# Fitting a nanobody to a DUF4180 protein

A tyrosine on one of the target's helices stood at the center of this site, with loop and framework residues of the starting nanobody gathered around it. The target was a DUF4180 domain-containing protein from Bacteroidota. All structures and effects described here came from computation, not from experiment.

Target sequence: MKEKTIISHKNDGLTFLEIRSEEQFINNVQDVPDLFGELYGQYYDGIILYERNITPDFFDLQTKLAGEILQKFSNYRIRLVIVGDWSKYTSRSLEAFICESNRGKTVNFSSSPTEALELLSRIN

Starting nanobody: EVQLVESGGGLVQPGRSLTLSCAASGFTLEFSISGWYRQAPGKQRELVAAIVDSSTHYADSVKGRFTISRDNAKNSIYLQMNSLRPEDTALYYCAAGLGGRRGPYWGQGTQVTVSS

Numbering is sequential along each chain, not by an antibody scheme. That tyrosine, target Tyr40, lay against the binder's Ile33, Tyr37, Leu47 and Ala50. Each mutant was built on and compared with the reference, the best design so far, which at first was the starting nanobody.

1. p.His57Asn was predicted to be harmless but no help, and the reference stood. In CDR2, histidine had rested on target Asp34 and Gly37. The smaller asparagine hydrogen-bonded to the Gly37 backbone and touched Tyr40, but binder Ile33 and Tyr37 lost contact with that tyrosine, so gains and losses may have canceled.

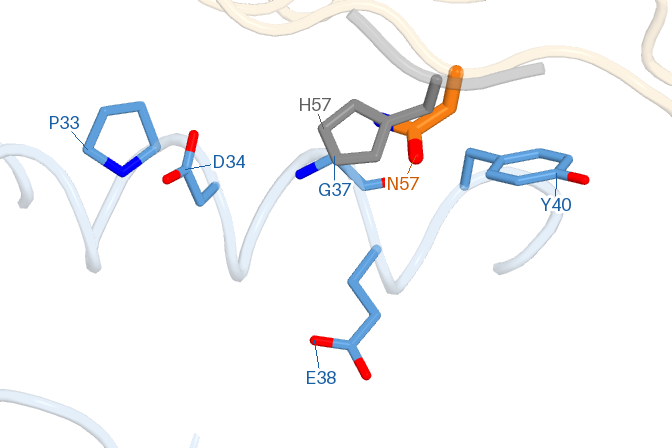
p.His57Asn, with the old side chain gray, the new one orange and target residues, including Asp34, Gly37 and Tyr40, blue. Dashes in these pictures mark polar contacts in a single prediction; the discussion ignores those that don't recur across predictions.

2. p.Glu30Asp + p.Asp53His + p.Arg102His came out far behind in the prediction and was dropped. Binder Asp53 in CDR2 had formed a salt bridge with target Lys72, whereas Glu30 and Arg102 had made little or no contact. Removing that charge pair was a plausible cause, but the mutant could not be placed reliably on the target, and no substitution was tested alone.

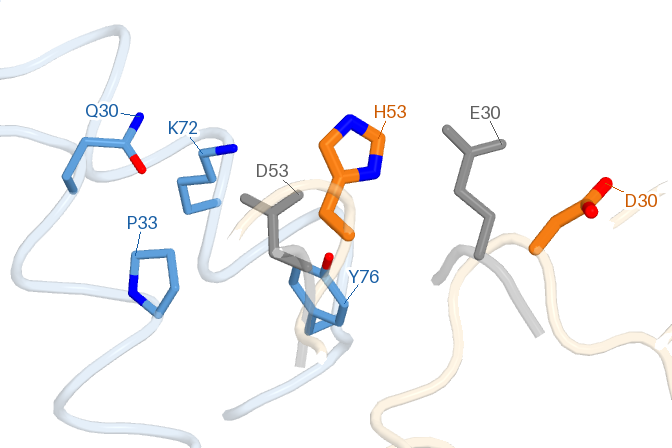
p.Asp53His and p.Glu30Asp, with target Gln30, Pro33, Lys72 and Tyr76.

3. p.Val52Met + p.Gly99Val was computed to be unfavorable and was not kept. Val52 in CDR2 had nestled among target Pro33, Phe36 and Tyr76, while Gly99 in CDR3 had skimmed the target's loops. Either larger side chain might have crowded the interface, though the model offered no trustworthy arrangement in which to check.

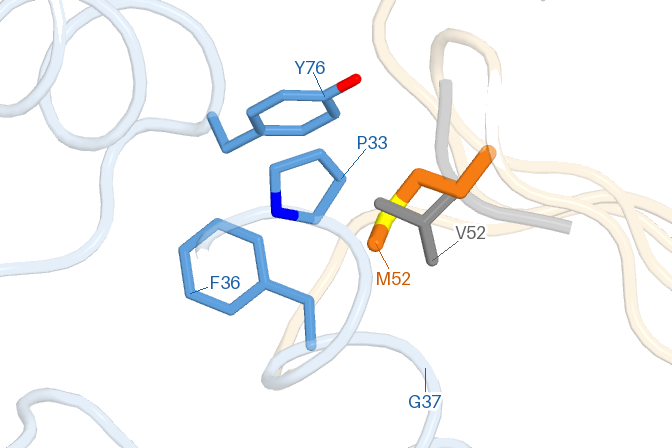
p.Val52Met, with target Pro33, Phe36, Gly37 and Tyr76.

4. p.Asp53Glu outperformed the starting design in silico and became the reference. Glutamate preserved the salt bridge to target Lys72 and the contact with Pro33, and it now lay against Tyr76 as well as hydrogen-bonding to it. Binder His57 also gained a hydrogen bond to the target's Asp34 backbone. The extra methylene probably improved packing without sacrificing the charge pair.

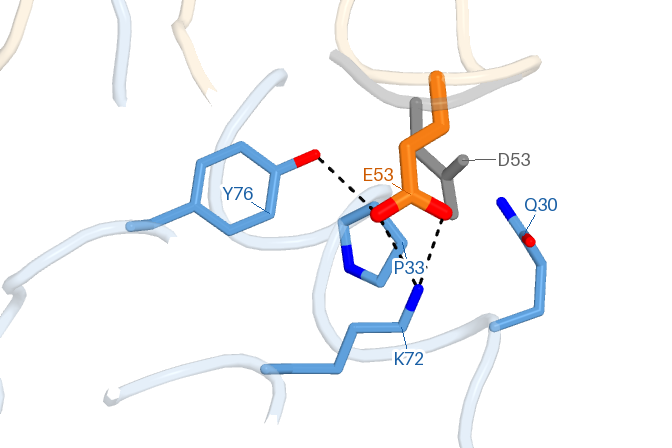
p.Asp53Glu, with target Gln30, Pro33, Lys72 and Tyr76.

5. p.Ile33His was far less likely to bind, by the model, and was discarded. This CDR1 isoleucine had sat against the target's aromatic Phe36, Tyr40 and Tyr76. No dependable complex emerged with histidine, whose rigid, polar ring presumably suited that hydrophobic patch poorly.

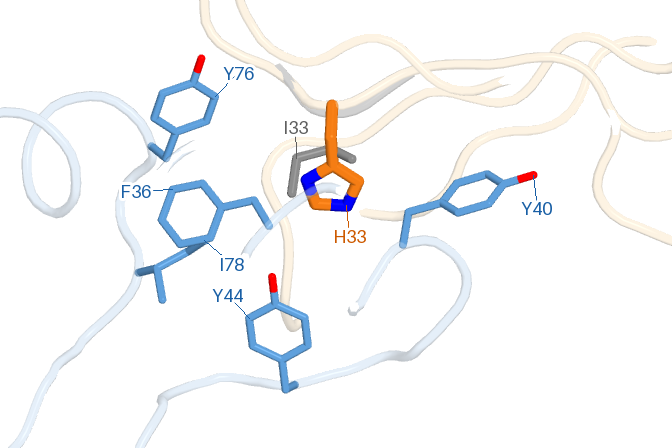
p.Ile33His, with target Phe36, Tyr40, Tyr44, Tyr76 and Ile78.

6. p.Ile33Trp + p.Ser34Val underperformed in silico, leaving the reference unchanged. Tryptophan held on to target Tyr40 but gave up Phe36 and Tyr76, and valine lost serine's faint touch on Tyr40. New CDR3 contacts with target Gly13 and Arg77 did not compensate. The indole may have been too bulky to settle where isoleucine had, although its effect could not be separated from valine's.

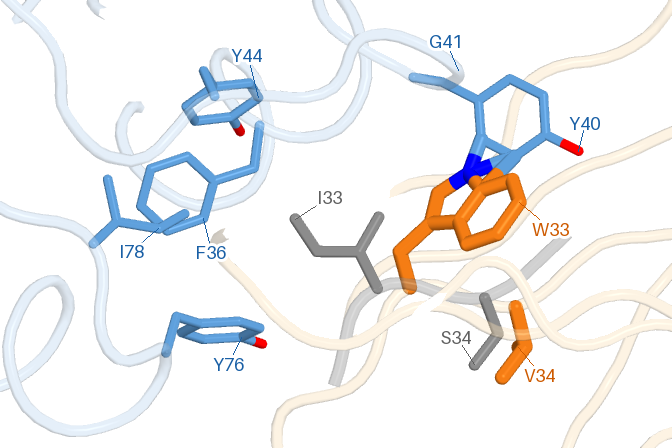
p.Ile33Trp + p.Ser34Val, with target residues including Phe36, Tyr40 and Tyr76.

7. p.Ser34Asp + p.Gly97Arg was predicted to be helpful, and both substitutions were carried forward. Where the CDR3 glycine had made no lasting contact, arginine reached target Tyr44, lying against it and hydrogen-bonding to its backbone. Binder Arg101 and Arg102 also picked up target Leu14 and Arg77, respectively. The new aspartate, like serine, only grazed target Tyr40, yet the credit belonged to the pair.

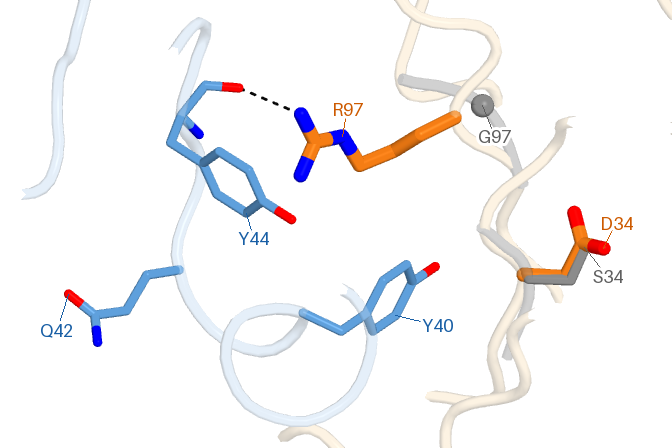
p.Ser34Asp + p.Gly97Arg, with target Tyr40, Gln42 and Tyr44.

8. p.Phe31Tyr + p.His57Asn came out about level in the prediction and was not adopted. In CDR1, tyrosine retained phenylalanine's contacts with target Asn75 and Tyr76 and added a hydrogen bond to Asn75. Asparagine again bonded to the target's Gly37 backbone and touched Tyr40, but surrendered histidine's contacts with Asp34 and Glu38. With binder Ile33 also leaving target Tyr76, it looked like an even trade.

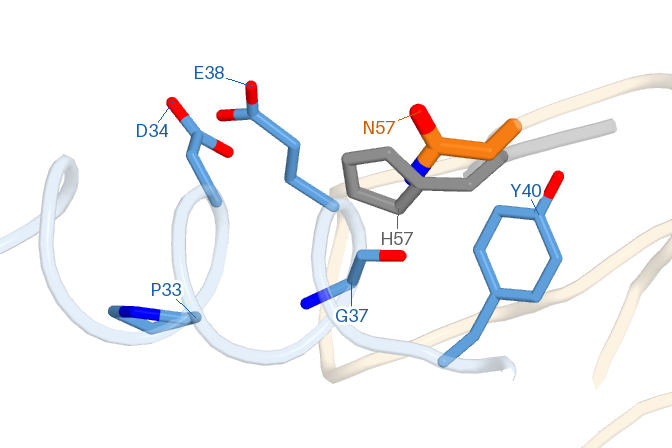
p.His57Asn, with target Pro33, Asp34, Gly37, Glu38 and Tyr40.

9. p.Phe31Asn + p.Ser54Gln + p.Ala95Val was computed to be roughly neutral, so the reference stayed. Asparagine still leaned on target Asn75 and Tyr76, suggesting that binder position 31 did not require a ring. Glutamine lost only a glancing contact with target Gln30. Binder residue 95 bonded to target Tyr40 through its backbone, which valine did just as alanine had.

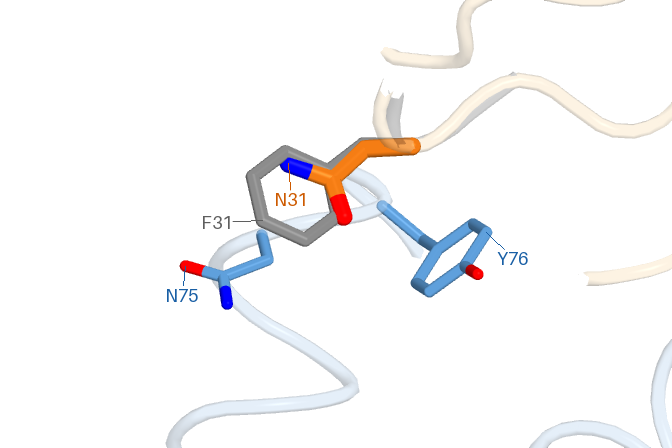
p.Phe31Asn, with target Asn75 and Tyr76.

10. p.Gly100Lys + p.Arg102Leu was predicted to be harmful and was set aside. Gly100 in CDR3 had shared a backbone-to-backbone hydrogen bond with target Arg77. Lysine exchanged it for contacts with target Tyr43 and Asp45, bringing its positive charge near Arg79. Leucine lost arginine's contact with target Arg77, and binder Arg101 left Leu14. Charge repulsion and a shifted loop could both have contributed.

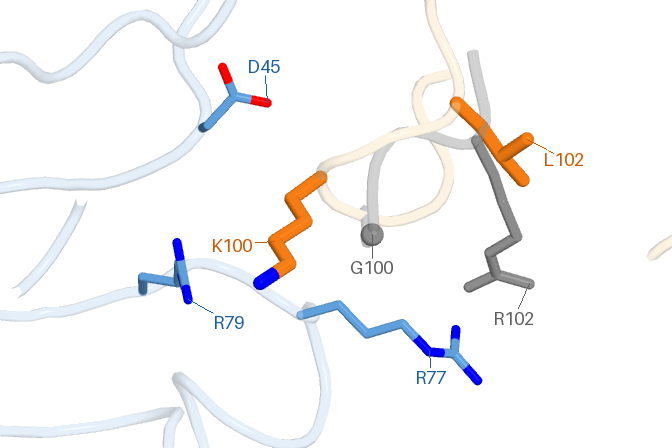
p.Gly100Lys + p.Arg102Leu, with target Asp45, Arg77 and Arg79.

11. p.Phe31Trp + p.Val52Pro + p.Arg101Lys fell far behind in the prediction and was rejected. Tryptophan and lysine kept their predecessors' partners, while proline stayed on target Pro33 and Phe36 but swapped Tyr76 for Gly37. Such modest changes did not explain so large a drop. Proline's constrained backbone might have strained CDR2, but it was not tested alone.

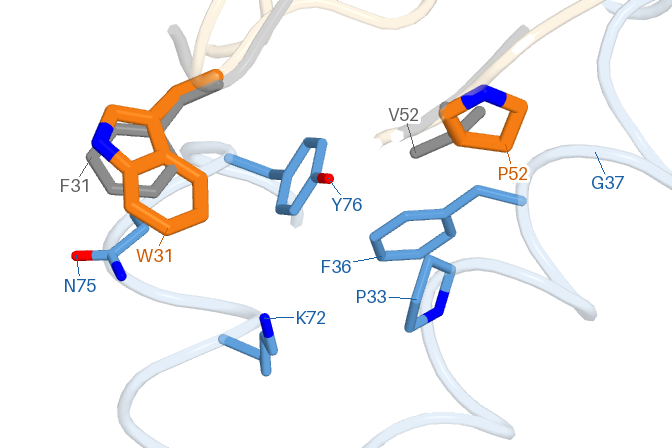
p.Val52Pro and p.Phe31Trp, with target residues including Pro33, Phe36, Asn75 and Tyr76.

12. p.Leu98Arg made little difference in silico and was not retained. The CDR3 leucine had only brushed target Tyr76 and Arg77, and arginine found no stable partner. Binder Arg102 lost its contact with target Arg77 at little apparent cost, suggesting that this contact was dispensable.

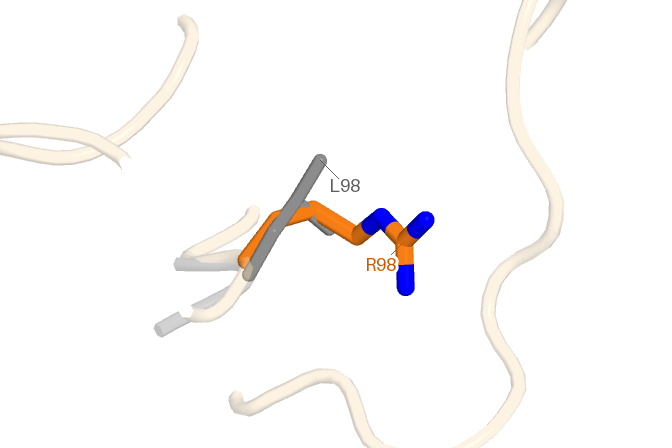
p.Leu98Arg, with no target residue near enough to draw.

13. p.Ser32Asp + p.Gly100Arg was computed to be strongly unfavorable, and the reference held. Binder residue 32 remained at the fringe of target Tyr76. Arginine at 100 touched target Arg77 and bonded to Tyr43, but lost glycine's backbone pairing with Arg77, as lysine had. That repetition suggested that glycine suited this spot, although both replacements had come with another substitution.

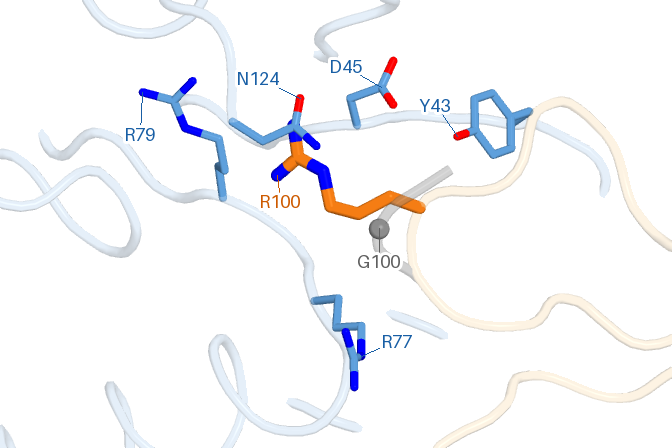
p.Gly100Arg, with target residues including Tyr43, Asp45, Arg77 and Arg79.

14. p.Val52Asn + p.His57Arg badly underperformed in silico and went no further. Asparagine replaced valine's packing against target Pro33, Phe36 and Tyr76 with a hydrogen bond to the Pro33 backbone. Arginine bonded to the target's Gly37 backbone but lost histidine's fit along Asp34, Gly37 and Glu38. Polar bonds apparently could not repay the lost packing.

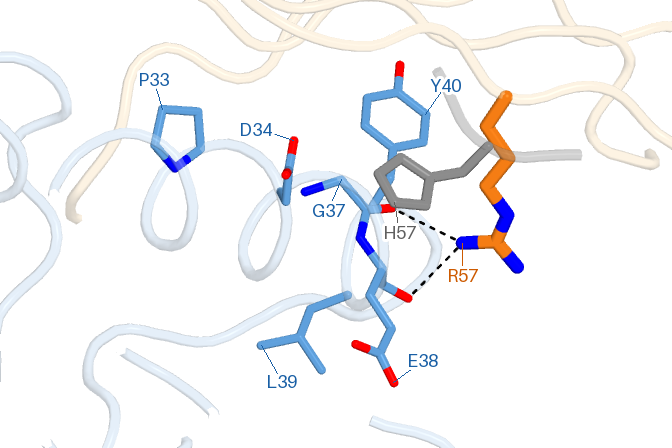
p.His57Arg, with target residues including Asp34, Gly37, Glu38 and Tyr40.

15. p.Phe31Tyr + p.Ile33Met + p.Ser54Glu came out ahead in the prediction and became the reference. Flexible, nonpolar methionine kept target Phe36, Tyr40 and Tyr76 and also reached Ile78. Tyrosine again hydrogen-bonded to target Asn75, glutamate had no consistent partner, and binder Arg97 gained bonds to the target backbone at Tyr40 and Gln42. Methionine's reach was an attractive explanation, but no mutant isolated it.

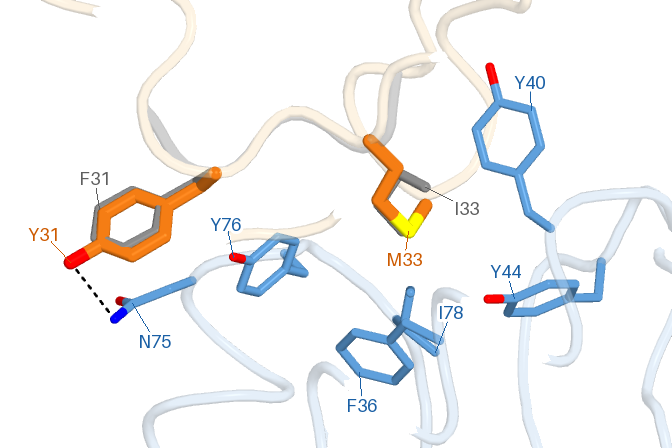
p.Ile33Met and p.Phe31Tyr, with target residues including Phe36, Tyr40, Asn75, Tyr76 and Ile78.

16. p.Asp34Ser was less likely to bind, by the model, so aspartate stayed. Either residue at this CDR1 position scarcely met target Tyr40. With serine restored, however, binder Arg97 lost its packing and hydrogen bond with Tyr40, and Met33 slipped off target Tyr76. A new salt bridge from binder Arg101 to target Asp45 did not make up the difference. The binder's aspartate thus seemed to act indirectly, perhaps by positioning Arg97.

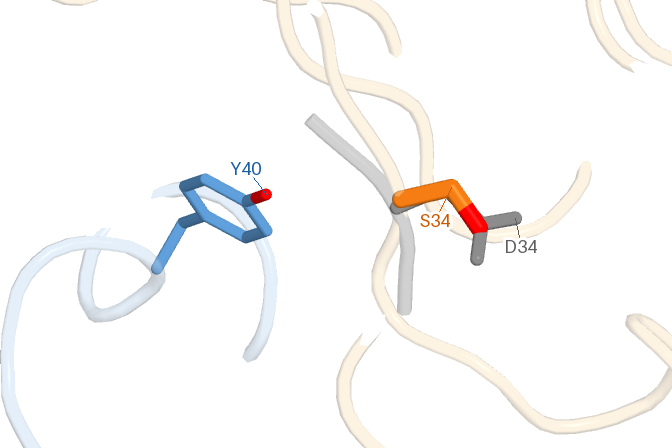
p.Asp34Ser, with target Tyr40.

The best design overall was mutant 15, which came out far ahead of the start in the prediction and had a confidently modelled interface. It carried p.Phe31Tyr + p.Ile33Met + p.Ser34Asp + p.Asp53Glu + p.Ser54Glu + p.Gly97Arg.

Final nanobody: EVQLVESGGGLVQPGRSLTLSCAASGFTLEYSMDGWYRQAPGKQRELVAAIVEESTHYADSVKGRFTISRDNAKNSIYLQMNSLRPEDTALYYCAARLGGRRGPYWGQGTQVTVSS

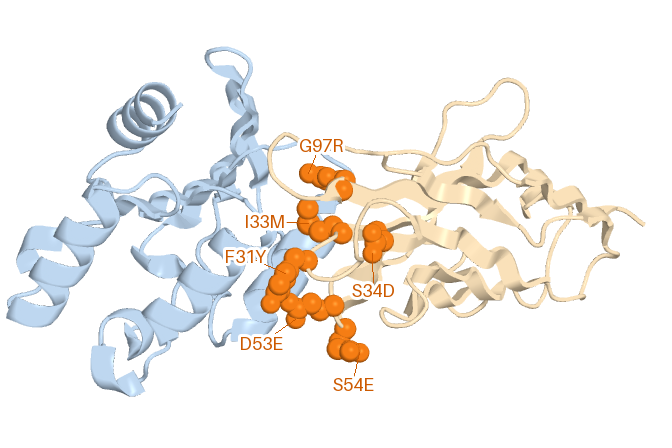
The whole final complex, with the target pale blue, the binder pale orange and the side chains that differ from the start as orange spheres.

Against this target, the predictions favored a hydrophobic center: methionine or isoleucine at binder position 33 and a compact valine at 52, together covering target Pro33, Phe36, Tyr40 and Tyr76. Binder Tyr37, Leu47 and Ala50 also enclosed Tyr40 but were never varied. Around that center, the favored design used glutamate at 53 to pair with target Lys72, arginine at 97 to bond to the target backbone, a supporting aspartate at 34, and glycine at 100 beside target Arg77. Binder positions 31, 54 and 98 appeared more forgiving.

The predictions disfavored histidine at binder position 33. They also went against mutants that put tryptophan there, replaced Val52, removed the acid at 53 or placed a long, positive side chain at 100, although those warnings all came from combined substitutions.